Changing a nanobody against an HscB homolog

The target is a co-chaperone protein HscB homolog from Betaproteobacteria.

Target sequence: MEQEFVMQTMTHTNYFELFGLAPSYRIDMTLLENTFCRLQGELHPDRHASHSENERRMALQMSADVNDAYRTLRHPVSRAQCLIRLAGYAEAENSATVSPAFLTAQMEWREAIEEASAMQDIKVLEVLARRLRHKLTTQENELAAMLDEQGDFQAAALRMNELRFYEKLRNDIDDVIENMESTTSHGRV

Starting nanobody, numbered sequentially rather than by an antibody scheme: QVQLVETGGGLVQTGGSLRLSCKASGRTSSAYYMGWFRQAPGKERDFVAKIYRTIGVATYADSVKGRFTISRDNASNMVYLLMNNLKPEDTAVYYCAALNKLLSGARLPEDYNYWGQGTQVTVSS

This is the structural model for those sequences.
Amino acid sequence: MEQEFVMQTMTHTNYFELFGLAPSYRIDMTLLENTFCRLQGELHPDRHASHSENERRMALQMSADVNDAYRTLRHPVSRAQCLIRLAGYAEAENSATVSPAFLTAQMEWREAIEEASAMQDIKVLEVLARRLRHKLTTQENELAAMLDEQGDFQAAALRMNELRFYEKLRNDIDDVIENMESTTSHGRV
Amino acid sequence: QVQLVETGGGLVQTGGSLRLSCKASGRTSSAYYMGWFRQAPGKERDFVAKIYRTIGVATYADSVKGRFTISRDNASNMVYLLMNNLKPEDTAVYYCAALNKLLSGARLPEDYNYWGQGTQVTVSS
């Protein structure tokens, strides 16, 4: 009862408490993972096979809520978004204050990746990937400081939107490189 | 009138190094792309390197990869081309160029709006 009550109460307000974590950008990922596995084991349908239909339905709903919370907290951008919303700054996420310099950078990144891909220049793509990895690390450290140290949720919302863009670029570069390496290996064989 | 000024050309031995400089002023100081092209005697003007202003990423012609490095200093509005391990076939007039809009590729001379007067690089055997 106490655990079921807590889950029902916490599923729409504070995902961190569900996993025994303080609200923070930097969290113990091992504790998150271990707690997730334990909760899913406790909510597994086999543990509730002899229960009423209502009890089995509640266990399935709570398992889905635990999955949603886990997916939210394991990813940096969605974790940051959760923190910003918990602090009451959800409207800052829709800010139109993106600088002209950032917009220009977005266009330059996309063009550089597209050109390197079109030329099948894997060395340039690897340089882009390394530069982007450094940029992501810097952006995440600044976001963590804004959320965990400064409490600057307005600035954090803007930085989170920039981080989202750089994560998409990382995925795009990785996909391009993987396709080029697969095609080259396949063509040789 | 002329908003791009190249310096640093000269005569160098095979295997030597030179650094070209390009001072951008006026409209070219805020250009999205800065680049270098070269024109060997009797040849067309060929792409050498370009650099994005904001992200600072560089791309190169295949013939110069690993030997040449383009860089920029936005505070001084300077663009540089460090040329190492020079070969006789690198002998050409080198031109600084600027493009003040974003354009796919930006590797052709006709893509660029602004040009310097050029600086001669001669690599002896």

All structures and binding changes described here are computed predictions, not experimental observations.

What does R53G+R107N, which removes arginines from the binder's CDR2 and CDR3, do to the starting design? It is predicted to weaken binding greatly. Binder R107 forms a salt bridge with target E115, whereas R53 only grazes target E108. The mutant has no reliable pose, but neutral asparagine cannot keep that bridge, and glycine may loosen CDR2. Either change could be responsible, and the starting design remains the parent.

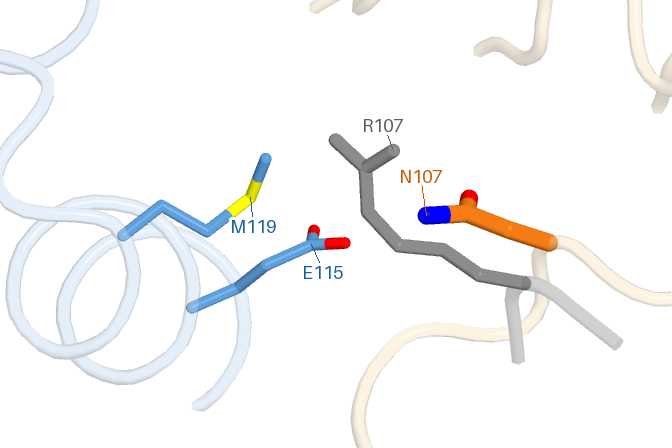
R107N near target E115 and M119, with the old side chain in gray, the new one in orange and target residues in blue. Only one of the repeated predictions is pictured each time, with dashes for its possible hydrogen bonds; the description keeps to bonds found in a majority of the models.

How does L102F, an aromatic ring in CDR3, compare with the parent? Predicted binding is about the same. Binder L102 rests against target M107, and phenylalanine also reaches target T104 and E108. However, binder Y52 loses its hydrogen bond to the backbone of target A112, so gain and loss may cancel. The change is not kept.

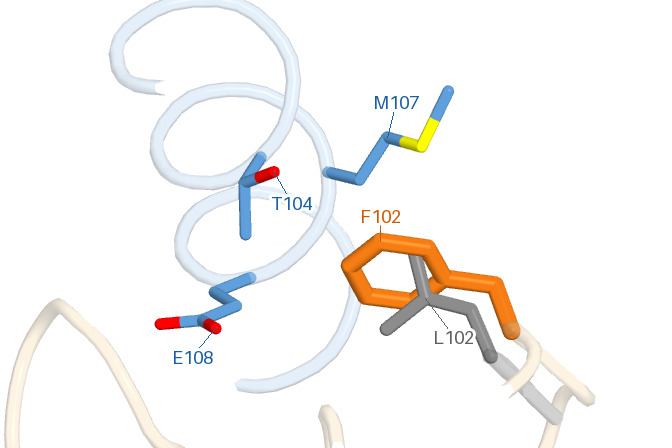
L102F beside target T104, M107 and E108.

What follows from Y52E+L102H, with one change in CDR2 and one in CDR3? The mutant comes out far behind in the prediction and is dropped. In the parent, Y52 lies against target E108, E111 and A112, and L102 against target M107. The new contacts are uncertain, but a glutamate among glutamates would probably be repelled, and polar histidine may suit methionine less well than leucine does.

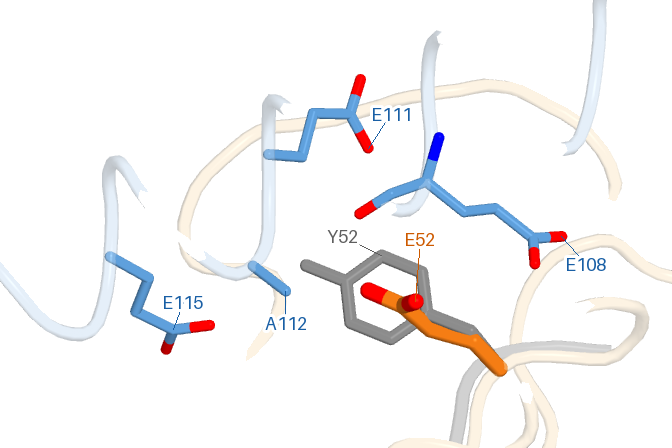
Y52E with target E108, E111, A112 and E115.

What is the effect of I55H+L103R, again in CDR2 and CDR3? The pair is predicted to destabilize the complex, so the parent stays. Binder I55 nestles against target A105, E108 and W109, with backbone hydrogen bonds to target E108 and R131, while L103 merely brushes target E111. Histidine may fit the partly nonpolar site poorly, though the mutant cannot be placed with confidence and the pair alone does not separate the two effects.

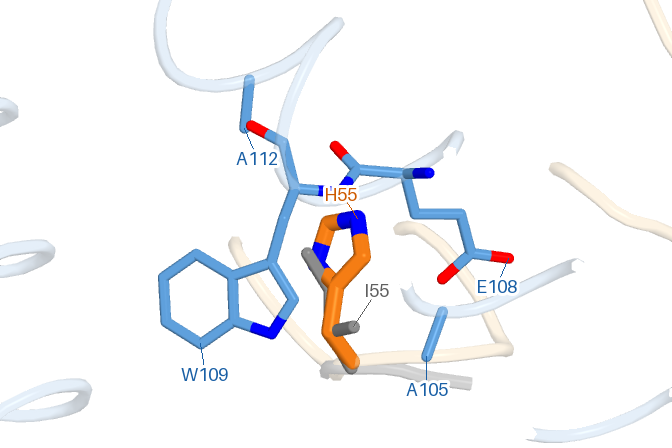
I55H laid onto the parent's pose, near target A105, E108, W109 and A112.

How does I55F+R107V fare, with nonpolar side chains at both positions? It is a much poorer predicted binder and is set aside. Valine cannot reproduce the salt bridge from binder R107 to target E115, and phenylalanine may be too bulky for the space I55 fills beside target A105 and W109. With two changes and no dependable pose, neither explanation is established.

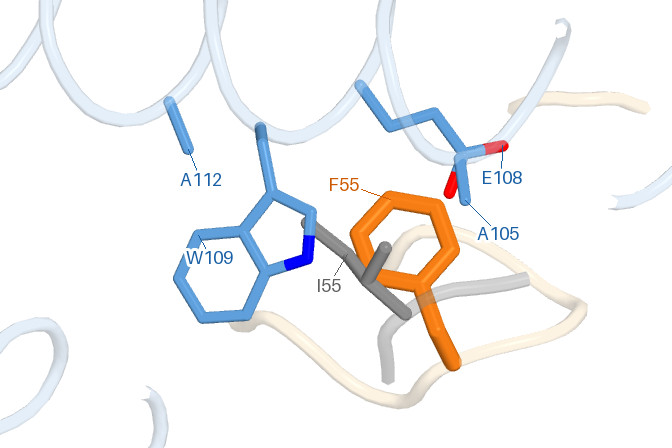
I55F overlaid on the parent's pose, with target A105, E108, W109 and A112.

What happens when Y52K puts a positive charge in CDR2? Binding is predicted to weaken sharply, and tyrosine stays. Lysine might seem a natural partner for target E108 and E111, yet the mutant finds no convincing pose. Binder Y52 offers a broad ring to those residues and a hydrogen bond to the backbone of target A112, which suggests that shape matters more here than opposite charge.

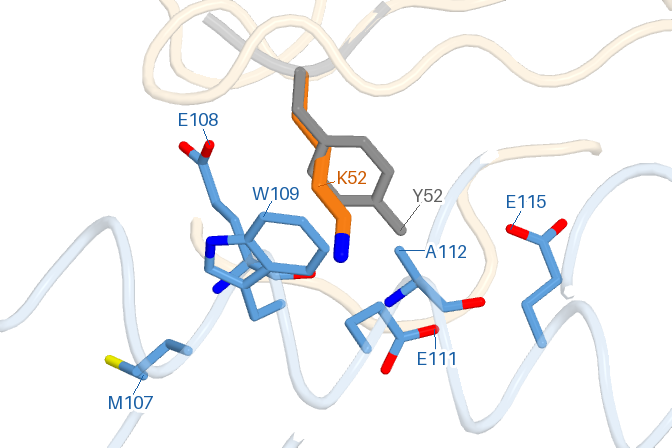
Y52K laid onto the parent's pose, among target residues including E108, E111, A112 and E115.

What does the CDR3 change L103R do by itself? It leaves the prediction essentially level and is not adopted. Arginine, like leucine before it, hardly reaches target E111, so its charge gains no salt bridge. This points to I55H as the likelier cause of the loss with I55H+L103R.

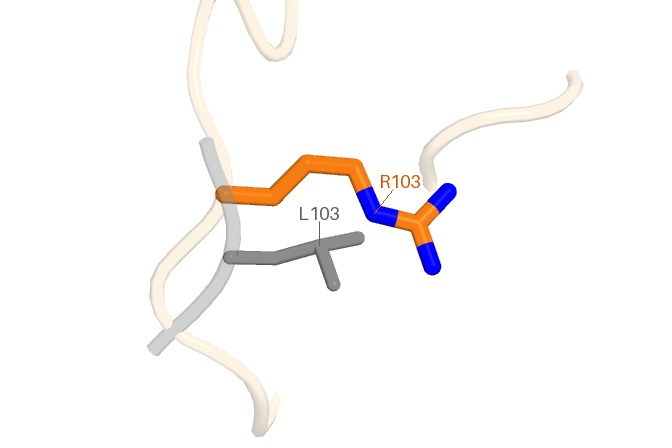
L103R, with no target residue close enough to be drawn.

How does the design respond to A31I, a larger nonpolar residue in CDR1? It comes out ahead in the prediction, and this mutant becomes the parent. Neither alanine nor isoleucine makes steady contact with the target, so local contacts do not explain the gain. Elsewhere, binder Y52 acquires a hydrogen bond to target E115, perhaps through a small shift in how the loops sit.

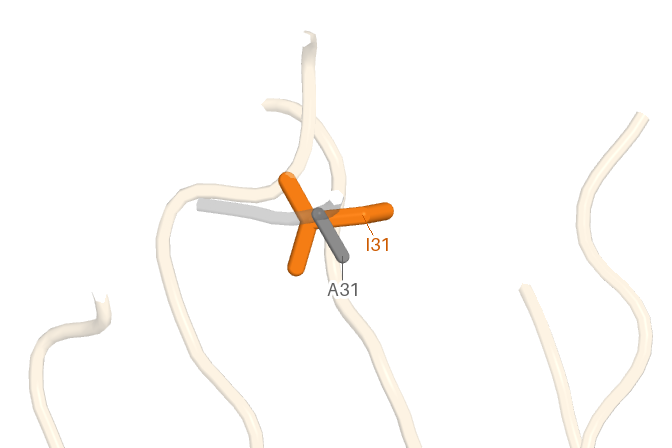
A31I, with no target residue near enough to appear.

What comes of making two CDR2 changes together, T54I+V57F? They are predicted to stabilize the complex, and both are carried forward. Binder I54 gives up threonine's side-chain hydrogen bond to target E108 but keeps the backbone one, and its packing spreads from target A105 to T104 and E108 as well. Binder V57 touches target L128 and R131, and F57 adds V124 and V127. Wider coverage of the target's helices plausibly outweighs both the lost hydrogen bond and a lost contact between binder R107 and target M119, although neither change can be credited alone.

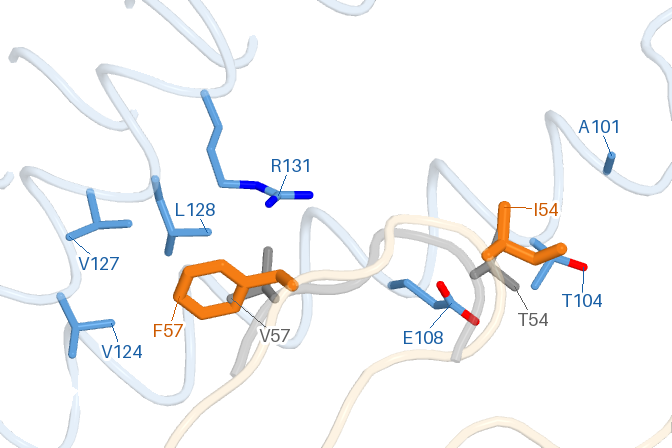
T54I+V57F with target A101, T104, E108, V124, V127, L128 and R131.

What does one extra methyl group do, as S104T in the binder's CDR3? The mutant is a better predicted binder and takes over as parent. Serine's backbone hydrogen bond to target E111 is preserved, and threonine adds a side-chain hydrogen bond to E111 while leaning on target E115. Binder G105 gains a backbone hydrogen bond to E115 as binder Y52 loses its own bond to that residue. The branched side chain may hold the hydroxyl and the loop in a useful orientation.

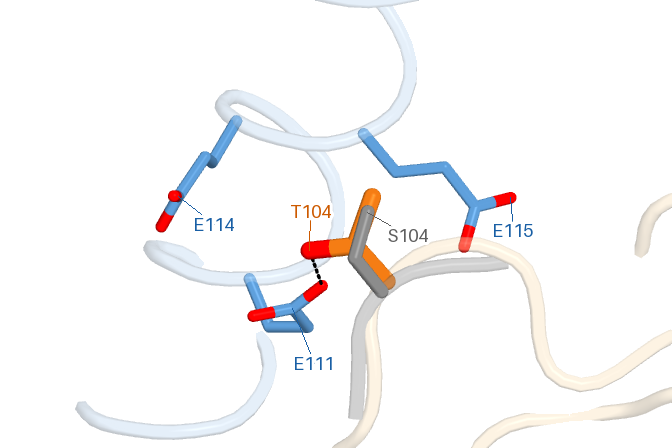
S104T beside target E111, E114 and E115.

How does T104D, an aspartate at that same binder position, compare? It is predicted to destabilize the complex severely, so threonine is retained. Binder T104 hydrogen-bonds to target E111 and touches E115. No trustworthy pose emerges for aspartate, but it lacks the hydroxyl donor and would bring a negative charge close to both glutamates, a likely source of repulsion.

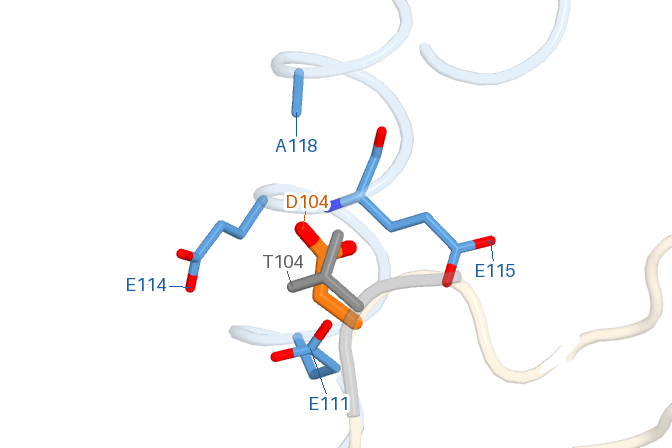
T104D laid onto the parent's pose, near target E111, E114, E115 and A118.

What about I55N+T104R, in the binder's CDR2 and CDR3? This mutant falls far behind in the prediction and is discarded. Its contacts cannot be assigned reliably. Asparagine probably sacrifices the nonpolar fit of I55 against target A105 and W109, while arginine, despite its complementary charge, may be too long to replace threonine against target E111 and E115. Either or both could account for the drop.

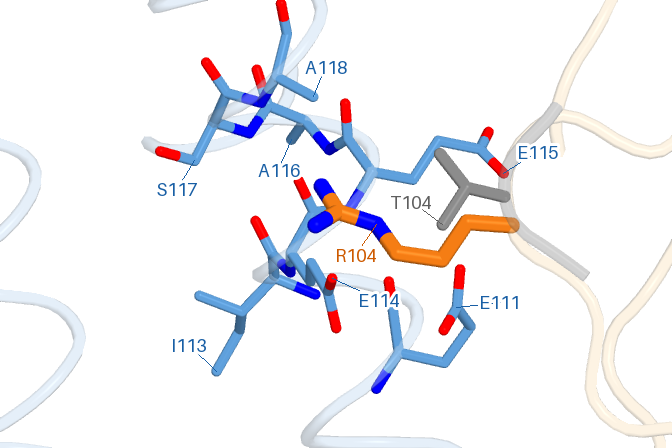
T104R overlaid on the parent's pose, among target residues including E111, E114, E115 and A118.

What results when T104I swaps the binder's threonine for another branched residue? Predicted binding is much weaker, and the parent is unchanged. Isoleucine cannot make threonine's side-chain hydrogen bond to target E111, and it would set more nonpolar bulk beside target E115. Its pose is uncertain, but the variants at this position together suggest a preference for a small side chain bearing a hydroxyl.

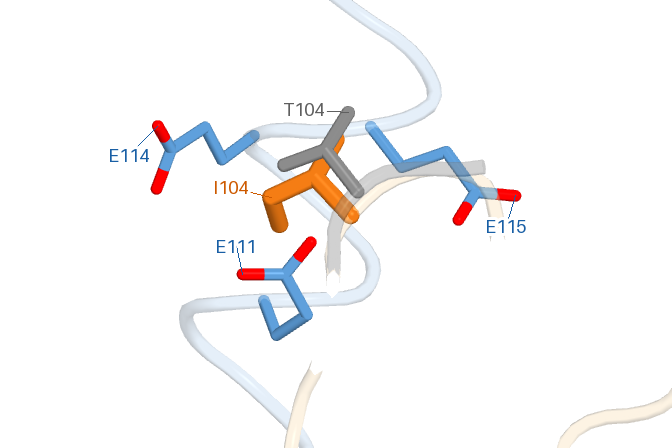
T104I laid onto the parent's pose, with target E111, E114 and E115.

How does shortening a CDR2 side chain with I54V affect the design? The mutant roughly ties with the parent in the prediction, and I54 stays. Valine touches the same target residues, T104, A105 and E108, and keeps the backbone hydrogen bond to E108. The extra carbon of isoleucine therefore seems to contribute little.

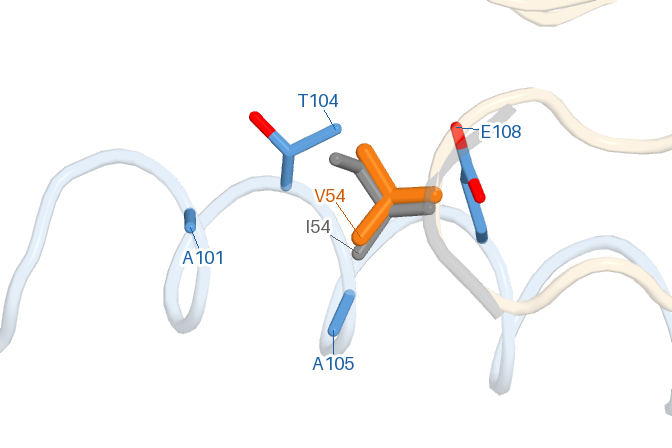
I54V near target A101, T104, A105 and E108.

What does Y52H, a smaller ring in CDR2, do? It makes a far poorer predicted binder and is not kept. In this parent, Y52 spans target E108, E111 and A112 without a hydrogen bond, so its value appears to lie in packing. The mutant has no well-defined pose, but the smaller, more polar histidine probably cannot cover the same surface, in keeping with the lysine and glutamate results.

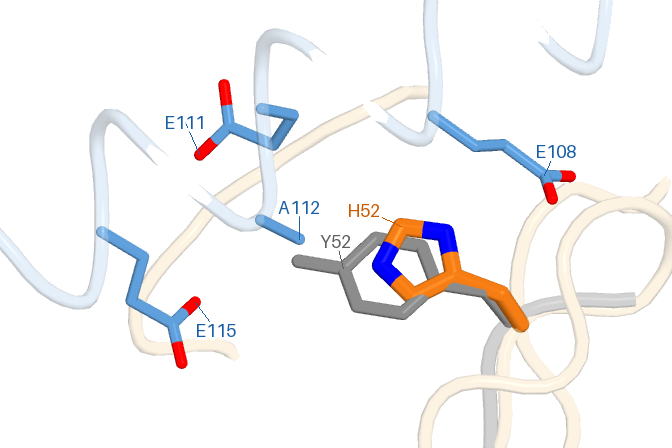
Y52H overlaid on the parent's pose, beside target E108, E111, A112 and E115.

The best design overall carries A31I+T54I+V57F+S104T. It is predicted to bind far better than the starting nanobody, with moderate confidence in its modelled interface.

Final sequence: QVQLVETGGGLVQTGGSLRLSCKASGRTSSIYYMGWFRQAPGKERDFVAKIYRIIGFATYADSVKGRFTISRDNASNMVYLLMNNLKPEDTAVYYCAALNKLLTGARLPEDYNYWGQGTQVTVSS

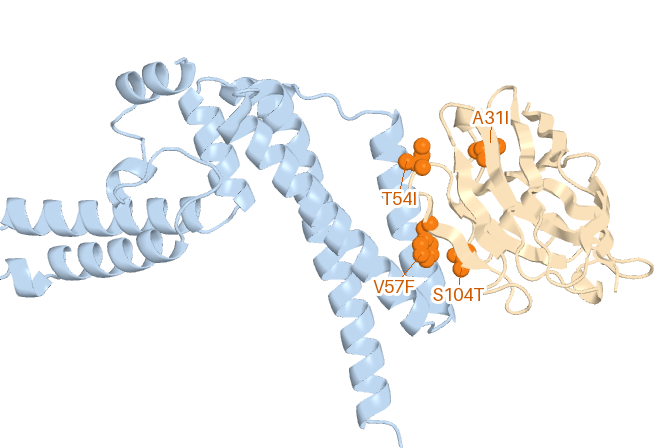
The whole final complex, with the target in pale blue, the binder in pale orange and side chains that differ from the start as orange spheres.

Against this helical surface, the predictions favor close packing by CDR2. That means tyrosine at binder position 52 across target E108, E111 and A112, isoleucine or valine at 54 near target A105, and probably isoleucine at 55 beside target W109. Phenylalanine at 57, favored together with I54, extends over target V124, V127 and L128. Binder Y32 and L102 cover target M107, with phenylalanine tolerated at 102, and isoleucine at 31 seems to help indirectly.

For the target's glutamates, the predictions favor well-placed partners: threonine at binder position 104 for E111, and binder K50 and the G105 backbone for E115. Added positive charge brings no predicted gain where it is tried. The clearest choices to avoid are lysine or histidine at binder position 52 and aspartate or isoleucine at 104. Y52E, T104R and replacements of binder I55 or R107 also look unfavorable, but only in paired changes, and R107 is not among the final design's steady contacts.